# Side-chain replacements in a minibinder against an Alteromonadaceae SpoIIAA-like protein

The site on this SpoIIAA-like protein from Alteromonadaceae combines a β-strand edge with a helical surface on which hydrophobic side chains lie among polar and charged ones. A binder has to satisfy backbone hydrogen bonds and cover nonpolar surface while compensating nearby charges for the water it displaces.

Target sequence: MATFYNKQHGEFSLIMNQDVVLTNAVGPWNLECIEQFGIDYATSVYSAKVSRWADIIMLQGESLLVPDAEKDLQVRIARAVETGLSHVAVVMCKSEVKTTAKLQMKRLYRNLPAELAFFETVQEAIDWITEHGYRCEASVIEAFFDDTP

Starting sequence of the 86-residue minibinder: QNRIIKNKPIEITPKMRKLALEHRDKVIKEYAPKVTDKVEVKIRINEVEEDGKTKYMVFIFAEDKKDPTNIEFLAEPKVYTEKEVQ

Co-folded model of the target and the binder:
């Protein structure tokens, strides 16, 4: 009912480009933010009508999830992988907490068949994603990540 | 397809609320076999950017009452311009 004014912490923006979901995210993130992210992410994949896709995720700021947000996101990631999420590229160049965030991201994908990789630049992520056969438009991806939240 | 979804609080105008509720009611009626006692039908309204213009996207989805991470979209979203929701 009053879900339009929530107590979320953290920001994100999303776009689906062909086979790739792009997320620009400024942490830290609480449960309320991750619940909204889950809906918006699923919306993007649904609208694209893809059966196999990849993520490119830019983590910015204090890019960490609080514990209940991490648990909720783990469930959503597992569902996405079951549905067709197969490769996840995480771009770290704007994260203030790279080592800790990397460990948290590894926990999120533990024991899932999706392949997780970390990069310092968007171009490295694009190269890796296209190497695995995903369709995307590099210029759209670069423009999206150049528009910081 | 190149619609940027932005996660930020939005002010829901009376006209936007009316349009969203009408869309939900139409979706419930049209897709009744998928709307069971096991789900809650919800509205999500996002600010989006498309072709450099701000628009508002309304999604209607079913959320499993026992597992909020288990959602199903009932219809294609409806998108409104800023003028349409004033």
């Amino acid at each position: 009912m009053a879900t339009f004014y929530n107590k979320q912490h953290g920001e994100f923006s999303l776009i689906m480009n062909q086979d790739v979901v792009l997320t620009n995210a400024v942490g830290p993130w609480n449960l309320e933010c991750i619940e909204q992210f889950g809906i918006d992410y699923a919306t993007s994949v649904y609208s694209a009508k893809v059966s196999r896709w990849a993520d490119i995720i830019m983590l910015q700021g204090e890019s960490l999830l609080v514990p209940d947000a991490e648990k909720d996101l783990q469930v959503r990631i597992a569902r996405a992988v079951e549905t067709g999420l197969s490769h996840v590229a995480v771009v770290m160049c704007k994260s203030e907490v790279k080592t800790t965030a990397k460990l948290q991201m590894k926990r999120l994908y533990r024991n899932l068949p999706a392949e997780l990789a970390f990069f310092e630049t968007v171009q490295e992520a694009i190269d890796w994603i296209t190497e695995h056969g995903y369709r995307c438009e590099a210029s759209v991806i670069e423009a999206f990540f150049d528009d910081t939240p | 397809q190149n619609r940027i979804i932005k996660n930020k609080p939005i002010e829901i105008t009376p006209k936007m609320r009316k349009l969203a509720l009408e869309h939900r009611d139409k979706v419930i009626k049209e897709y009744a076999p998928k709307v069971t006692d096991k789900v809650e039908v919800k509205i999500r309204i996002n600010e989006v950017e498309e072709d450099g213009k701000t628009k508002y996207m309304v999604f209607i989805f079913a959320e499993d009452k026992k597992d909020p991470t288990n959602i199903e979209f009932l219809a294609e979203p409806k998108v409104y311009t800023e003028k349409e929701v004033q």

All structures and binding effects described here are computational predictions, not measurements. Each design makes one replacement in the current lead, the best design up to that point, and is compared with it.

## Helix-facing sheet and flanking loops

Variant A75R, in a binder loop, has a predicted affinity about matching that of the starting design. The alanine only grazes target Y46, and the arginine finds no stable partner. Elsewhere, binder I5 and I43 gain packing on target L14 and F4, respectively, while binder N2 loses its hydrogen bond to target N17. The starting design remains the current lead.

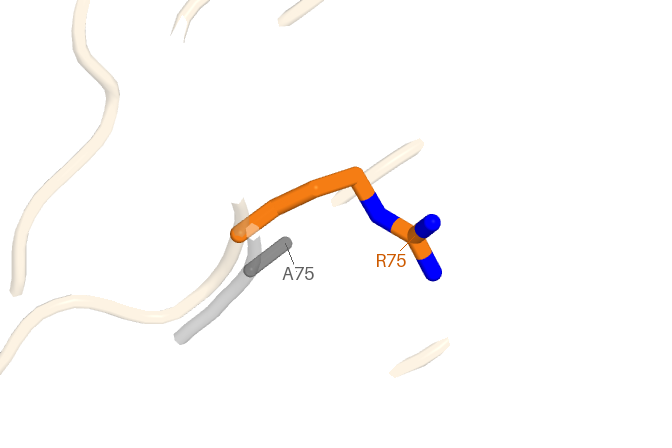
A75R, with the old side chain in gray and the new one in orange; target residues, blue in close-ups, are too distant to be drawn here. Only one of the repeated predictions is pictured each time, with dashes for its possible hydrogen bonds; a bond that most other predictions lack is treated as absent in the text.

With F61W in place on binder strand 3, the target is predicted to be engaged about as well as by the current lead. Both rings rest against target I39, so the larger indole reaches no new partner. Binder R44 loses its packing on that isoleucine, while binder P77 gains contact with target T43. The replacement is not kept.

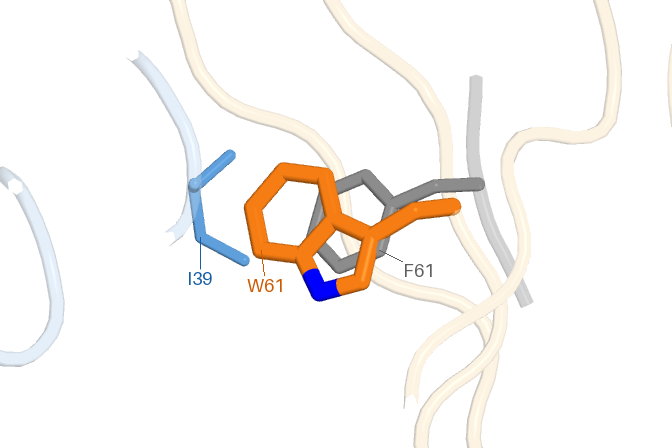
F61W beside target I39.

Loop mutant N7I preserves predicted target binding. The asparagine hydrogen-bonds to target Q8, and both packs against target F12 and pairs with its backbone. Isoleucine exchanges these contacts for packing on target D40, which loses its hydrogen bond to binder N46. The contacts do not explain why these losses cost so little, and the lead keeps N7.

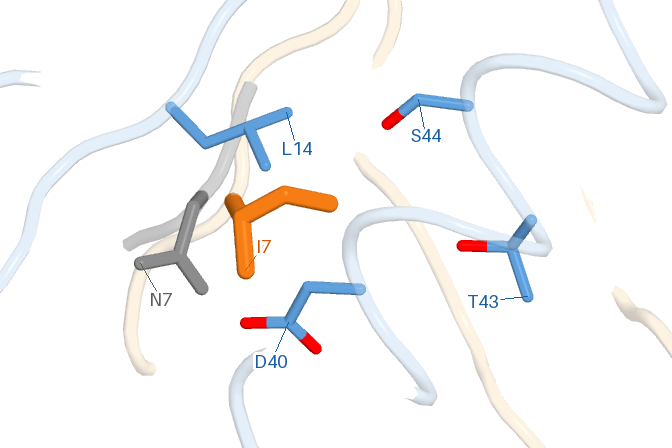
N7I, with the old binder laid onto the new pose, near target L14, D40, T43 and S44.

F73Y, on binder strand 4, leaves modelled binding essentially unchanged. Tyrosine retains the packing on target A42, T43 and Y46 and adds hydrogen bonding to the target backbone at I39 and T43. That bonding may only repay the cost of removing water from the hydroxyl. The current lead stands.

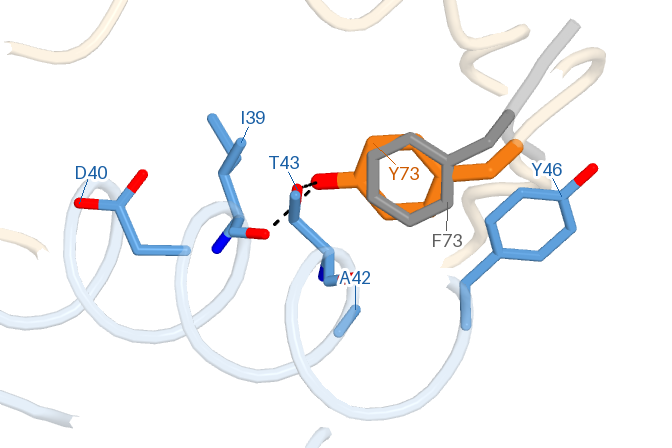
F73Y among target I39, D40, A42, T43 and Y46.

Variant T69H, in a binder loop, roughly matches the current lead in computed affinity. Threonine lies against target V75 and R76 and hydrogen-bonds to R79. Histidine packs on these residues and on target D72, which becomes its hydrogen-bond partner, while binder N70 loses contact with R79. The exchange appears even and is not carried forward.

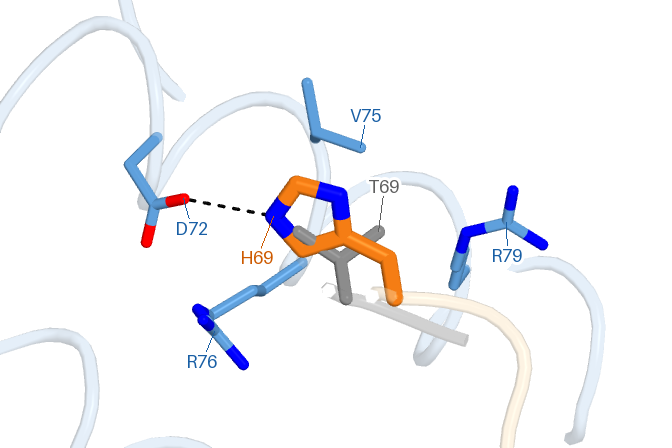
T69H with target D72, V75, R76 and R79.

With N7Q in place, the binder is expected to engage the target as well as the current lead does. The longer amide lies against target F12 and S13 but lacks the asparagine's hydrogen bonds. Binder I5 also loses its backbone pairing with target L14, and binder I5 and N46 both lose contact with target D40. These losses again carry no evident penalty, and N7 stays.

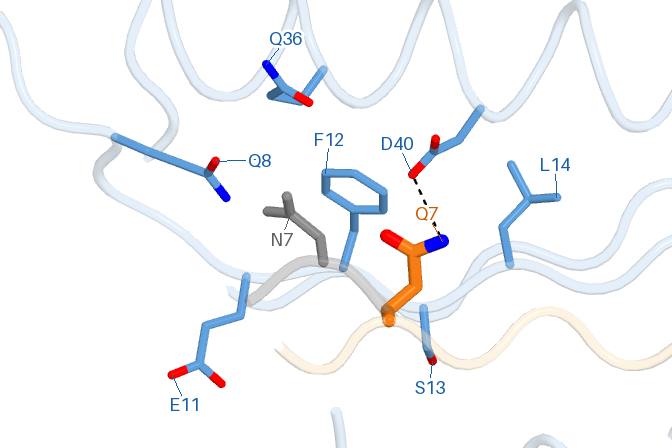
N7Q with nearby target residues, including Q8, F12, S13 and L14.

In mutant R44S, on binder strand 2, predicted target binding is preserved. Arginine forms a salt bridge with target D40, packs against I39 and hydrogen-bonds to Q36, whereas serine keeps only the bond to Q36. Desolvating and ordering a long charged side chain may offset most of what its contacts provide. The lead retains R44.

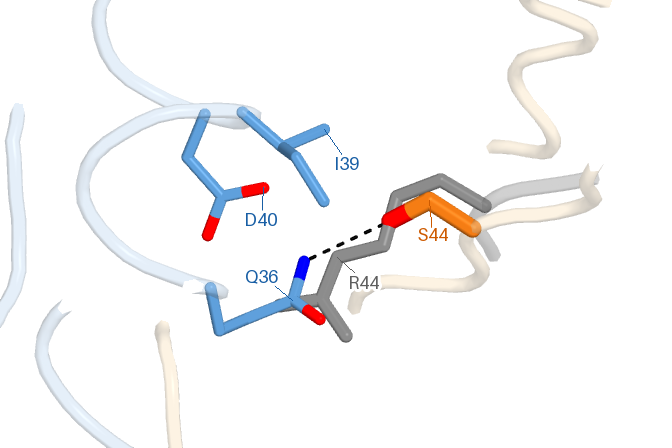
R44S with target Q36, I39 and D40.

I45V, the next position on strand 2, leaves computed binding about the same. Isoleucine has no persistent target contact, while the shorter valine packs against target F4. Both are β-branched and suit a strand, and the added contact brings no clear benefit. The replacement is not adopted.

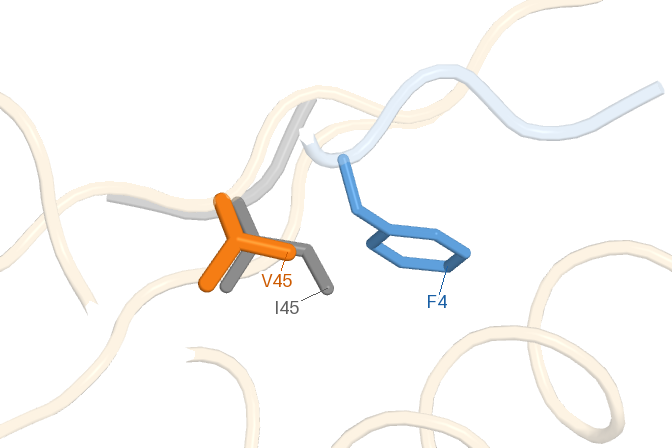
I45V beside target F4.

## Sheet and loop positions near target I39 and R79

Variant N70P, on binder strand 4, shows greatly decreased predicted affinity relative to the current lead. Asparagine packs against target R79, and proline makes no lasting contact. Because T69H loses the same packing without penalty, a backbone effect is the likelier cause: proline lacks an amide hydrogen and restricts the conformation of the strand. N70 is retained.

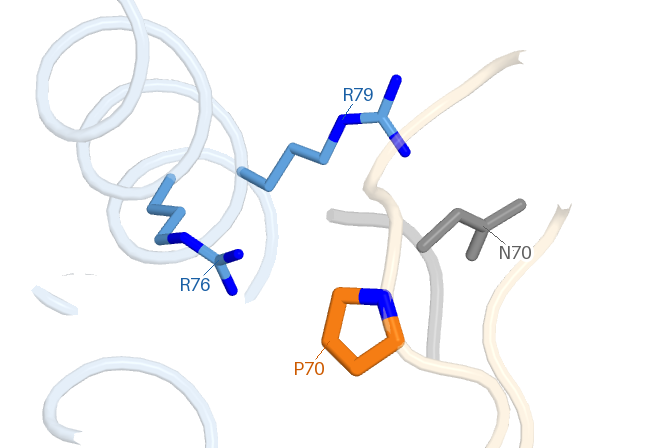
N70P near target R76 and R79.

With F61M in place, modelled engagement of the target is comparable to that of the current lead. The flexible methionine only brushes target I39, where phenylalanine packs against it. The backbone of binder A75 gains a hydrogen bond to target Y46, and binder N46 loses its bond to target D40. These shifts may cancel, and the lead is unchanged.

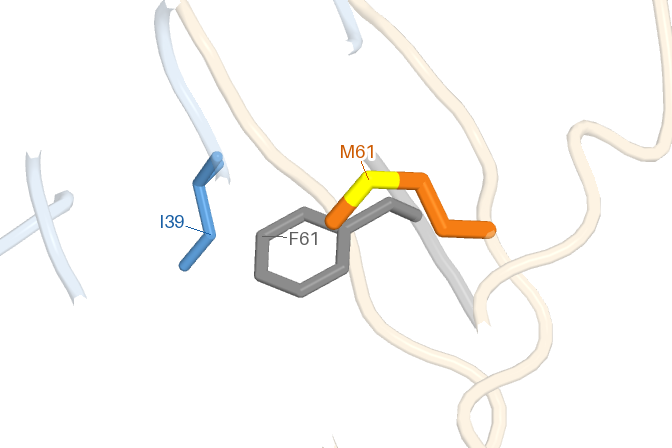
F61M beside target I39.

Mutant F61Y shows greatly enhanced predicted binding and becomes the current lead. Tyrosine packs on target I39 as phenylalanine does. Elsewhere, binder N7 gives up its hydrogen bond to target Q8, bonds to the backbone of target G10 and F12, and packs against E11.

Since neither tryptophan nor methionine gives this gain, the phenol group probably matters, perhaps by adjusting how the binder sits. Its hydroxyl has no identified target partner, however, so the local contacts do not explain the size of the effect.

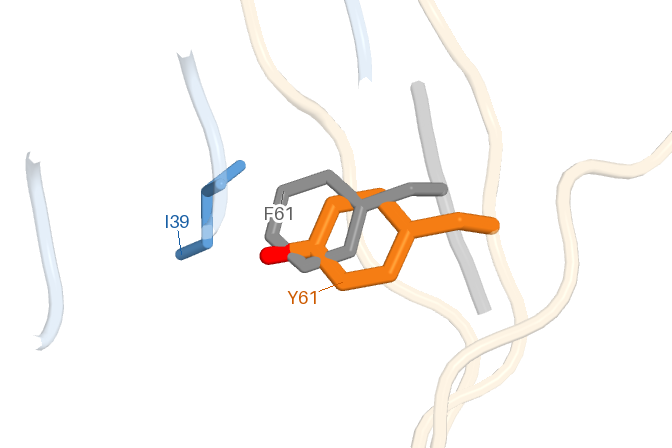
F61Y beside target I39.

D67R, in a binder loop, weakens predicted binding relative to the lead that now carries Y61. Aspartate forms a salt bridge with target R79, whereas arginine holds no stable contact and is plausibly repelled by the like charge. Binder T69 also loses its hydrogen bonding to R79, and binder F59 its packing on target S47. D67 is retained.

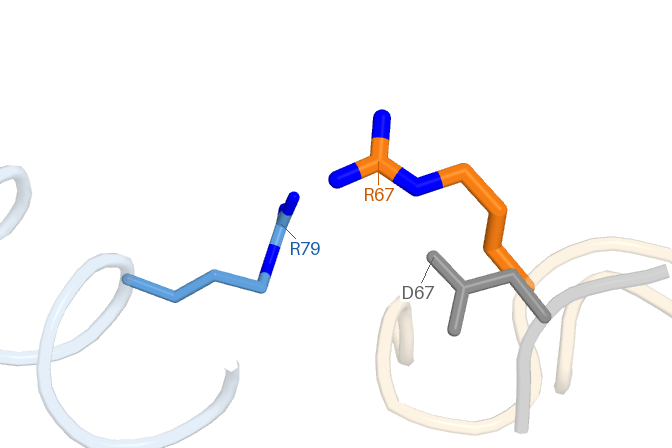
D67R near target R79.

Variant I71L, on binder strand 4, has a computed affinity similar to that of the current lead. Isoleucine lightly touches target A42, and leucine makes equally marginal contact with I39 and A42. Binder N2 gains packing on target V140. Moving the branch point seems to bury little extra surface, and I71 stays.

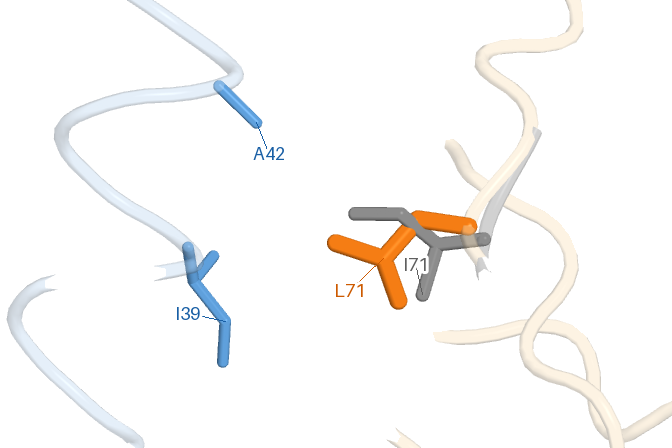
I71L near target I39 and A42.

## The surface around target T43 and the binder's N-terminal loop

With F59T in place on strand 3, the target is predicted to be engaged better than by the current lead. In that lead, phenylalanine packs against target T43, Y46 and S47, while threonine only skims T43. Binder I4, R44 and I71 gain packing on target F144, Q36 and I39, respectively. Hydrogen bonds from binder R44, N46 and A75 to target Q36, T43 and Y46 are lost.

A smaller, strand-favoring residue may let the surrounding sheet settle more comfortably against the helix. F59T is carried forward alongside F61Y.

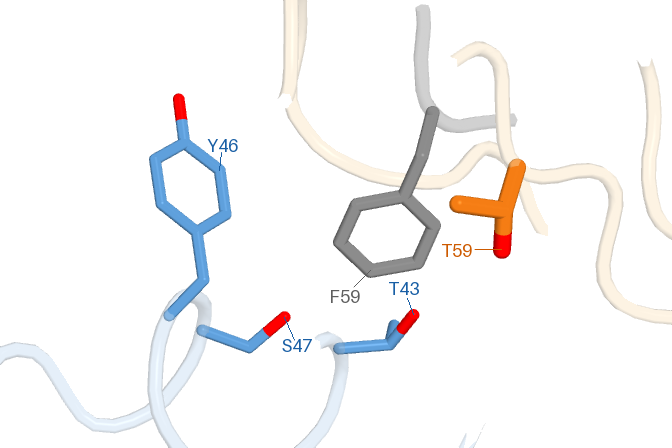
F59T with target T43, Y46 and S47.

Mutant R3T, in the binder's N-terminal loop, preserves modelled binding. Arginine and threonine both make only glancing contact with target L14 and I15, suggesting that neither length nor charge matters much here. The replacement is not kept.

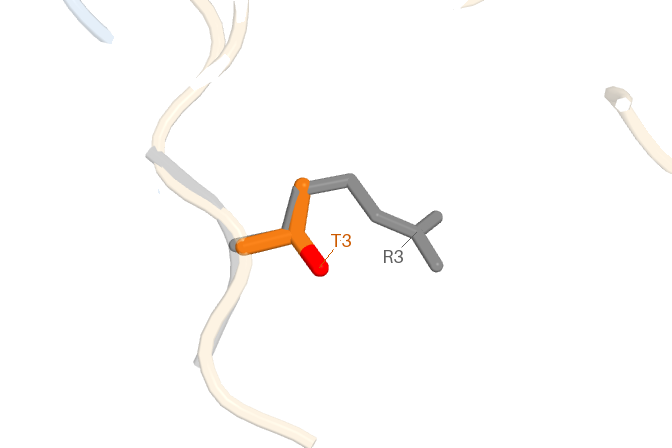
R3T, with no target residue near enough to be drawn.

F73W weakens predicted binding to the target. Tryptophan keeps phenylalanine's packing on target A42, T43 and Y46 and adds a hydrogen bond to T43, so lost contacts do not account for the result. The indole may be too bulky for the space between sheet and helix. The current lead stands.

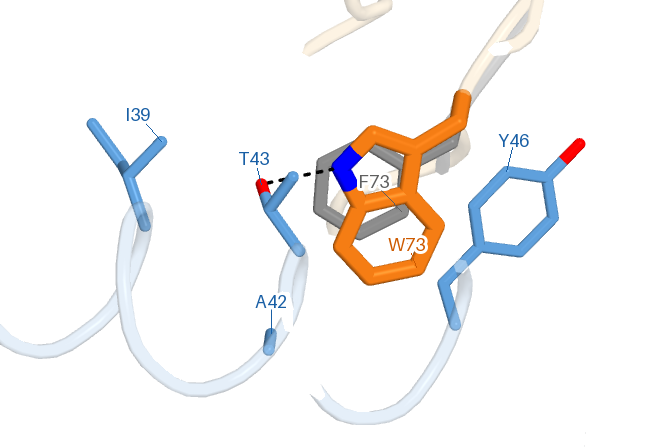
F73W among target I39, A42, T43 and Y46.

Variant Y61I has decreased computed affinity relative to the current lead. Isoleucine still packs against target I39, leaving no change in contacts to explain the decline. Hydrophobic contact alone apparently does not reproduce what tyrosine contributes on strand 3, and Y61 is retained.

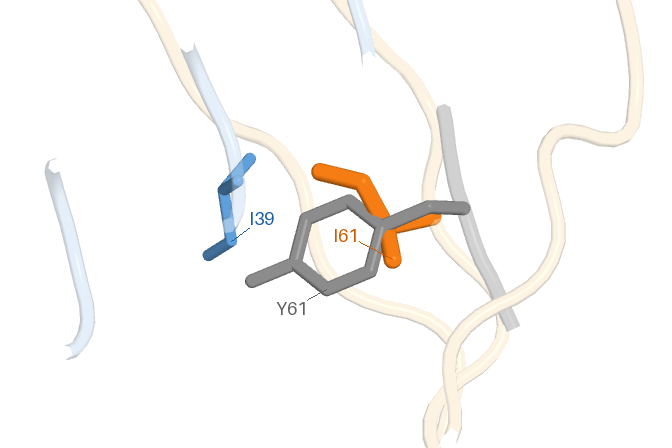
Y61I beside target I39.

With F73I in place, the target is predicted to be engaged better than by the current lead. Isoleucine covers target A42, T43 and Y46, as the ring does. Binder T59 now packs against target T43, the backbone of binder P68 hydrogen-bonds to target R76, and binder E76 bonds to target S47. Given that tyrosine is neutral here in an earlier lead and tryptophan is unfavorable, a compact side chain plausibly lets its neighbors approach more closely. F73I is kept.

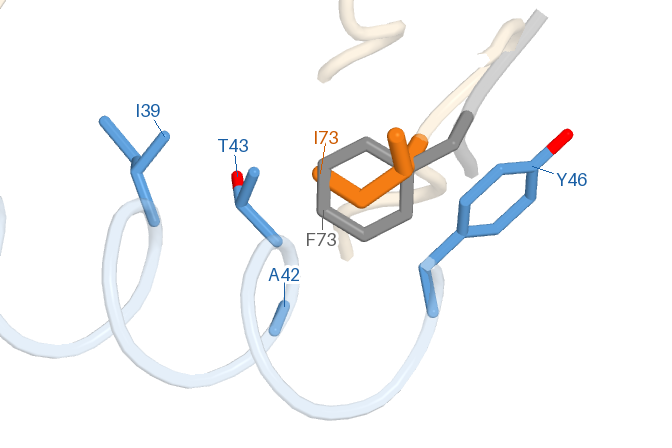
F73I among target I39, A42, T43 and Y46.

## The interface as a whole

The best design is F59T+F61Y+F73I. It is predicted to bind far better than the starting design, and its interface is modelled with confidence.

Final sequence: QNRIIKNKPIEITPKMRKLALEHRDKVIKEYAPKVTDKVEVKIRINEVEEDGKTKYMVTIYAEDKKDPTNIEILAEPKVYTEKEVQ

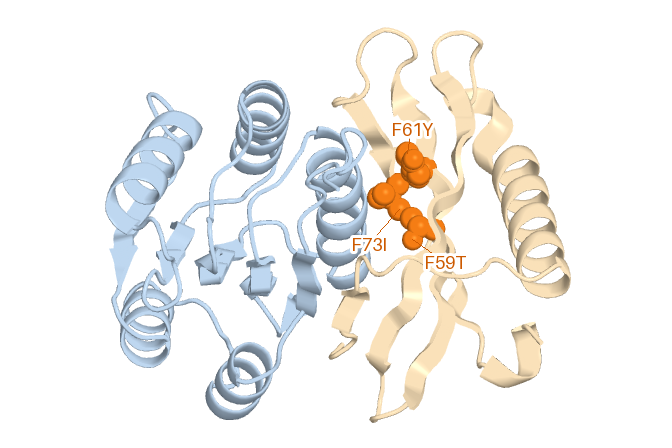
The final complex, with the target in pale blue, the binder in pale orange and the side chains that differ from the start as orange spheres.

Against the target helix bearing I39, A42, T43 and Y46, the predictions favor tyrosine at binder position 61, a small threonine at 59 and a compact hydrophobic isoleucine at 73. Binder M57, I71 and P77 add packing around them. Fit appears to count for more than bulk or extra hydrogen bonds at position 73.

Near target R79, the predictions favor an acidic residue at binder position 67 and asparagine over proline at 70. Binder R44 and E76 pair with target D40 and K49, although serine is tolerated at 44. Along the target strand, binder I5 and N7 bond backbone to backbone with L14 and F12, and binder I4 covers target I15 and F144. Binder positions 3, 7, 45, 69, 71 and 75 accept the replacements tried with little predicted effect.

The choices to avoid, according to the predictions, are proline at binder position 70 above all, followed by arginine at 67, tryptophan at 73 and isoleucine in place of the tyrosine at 61.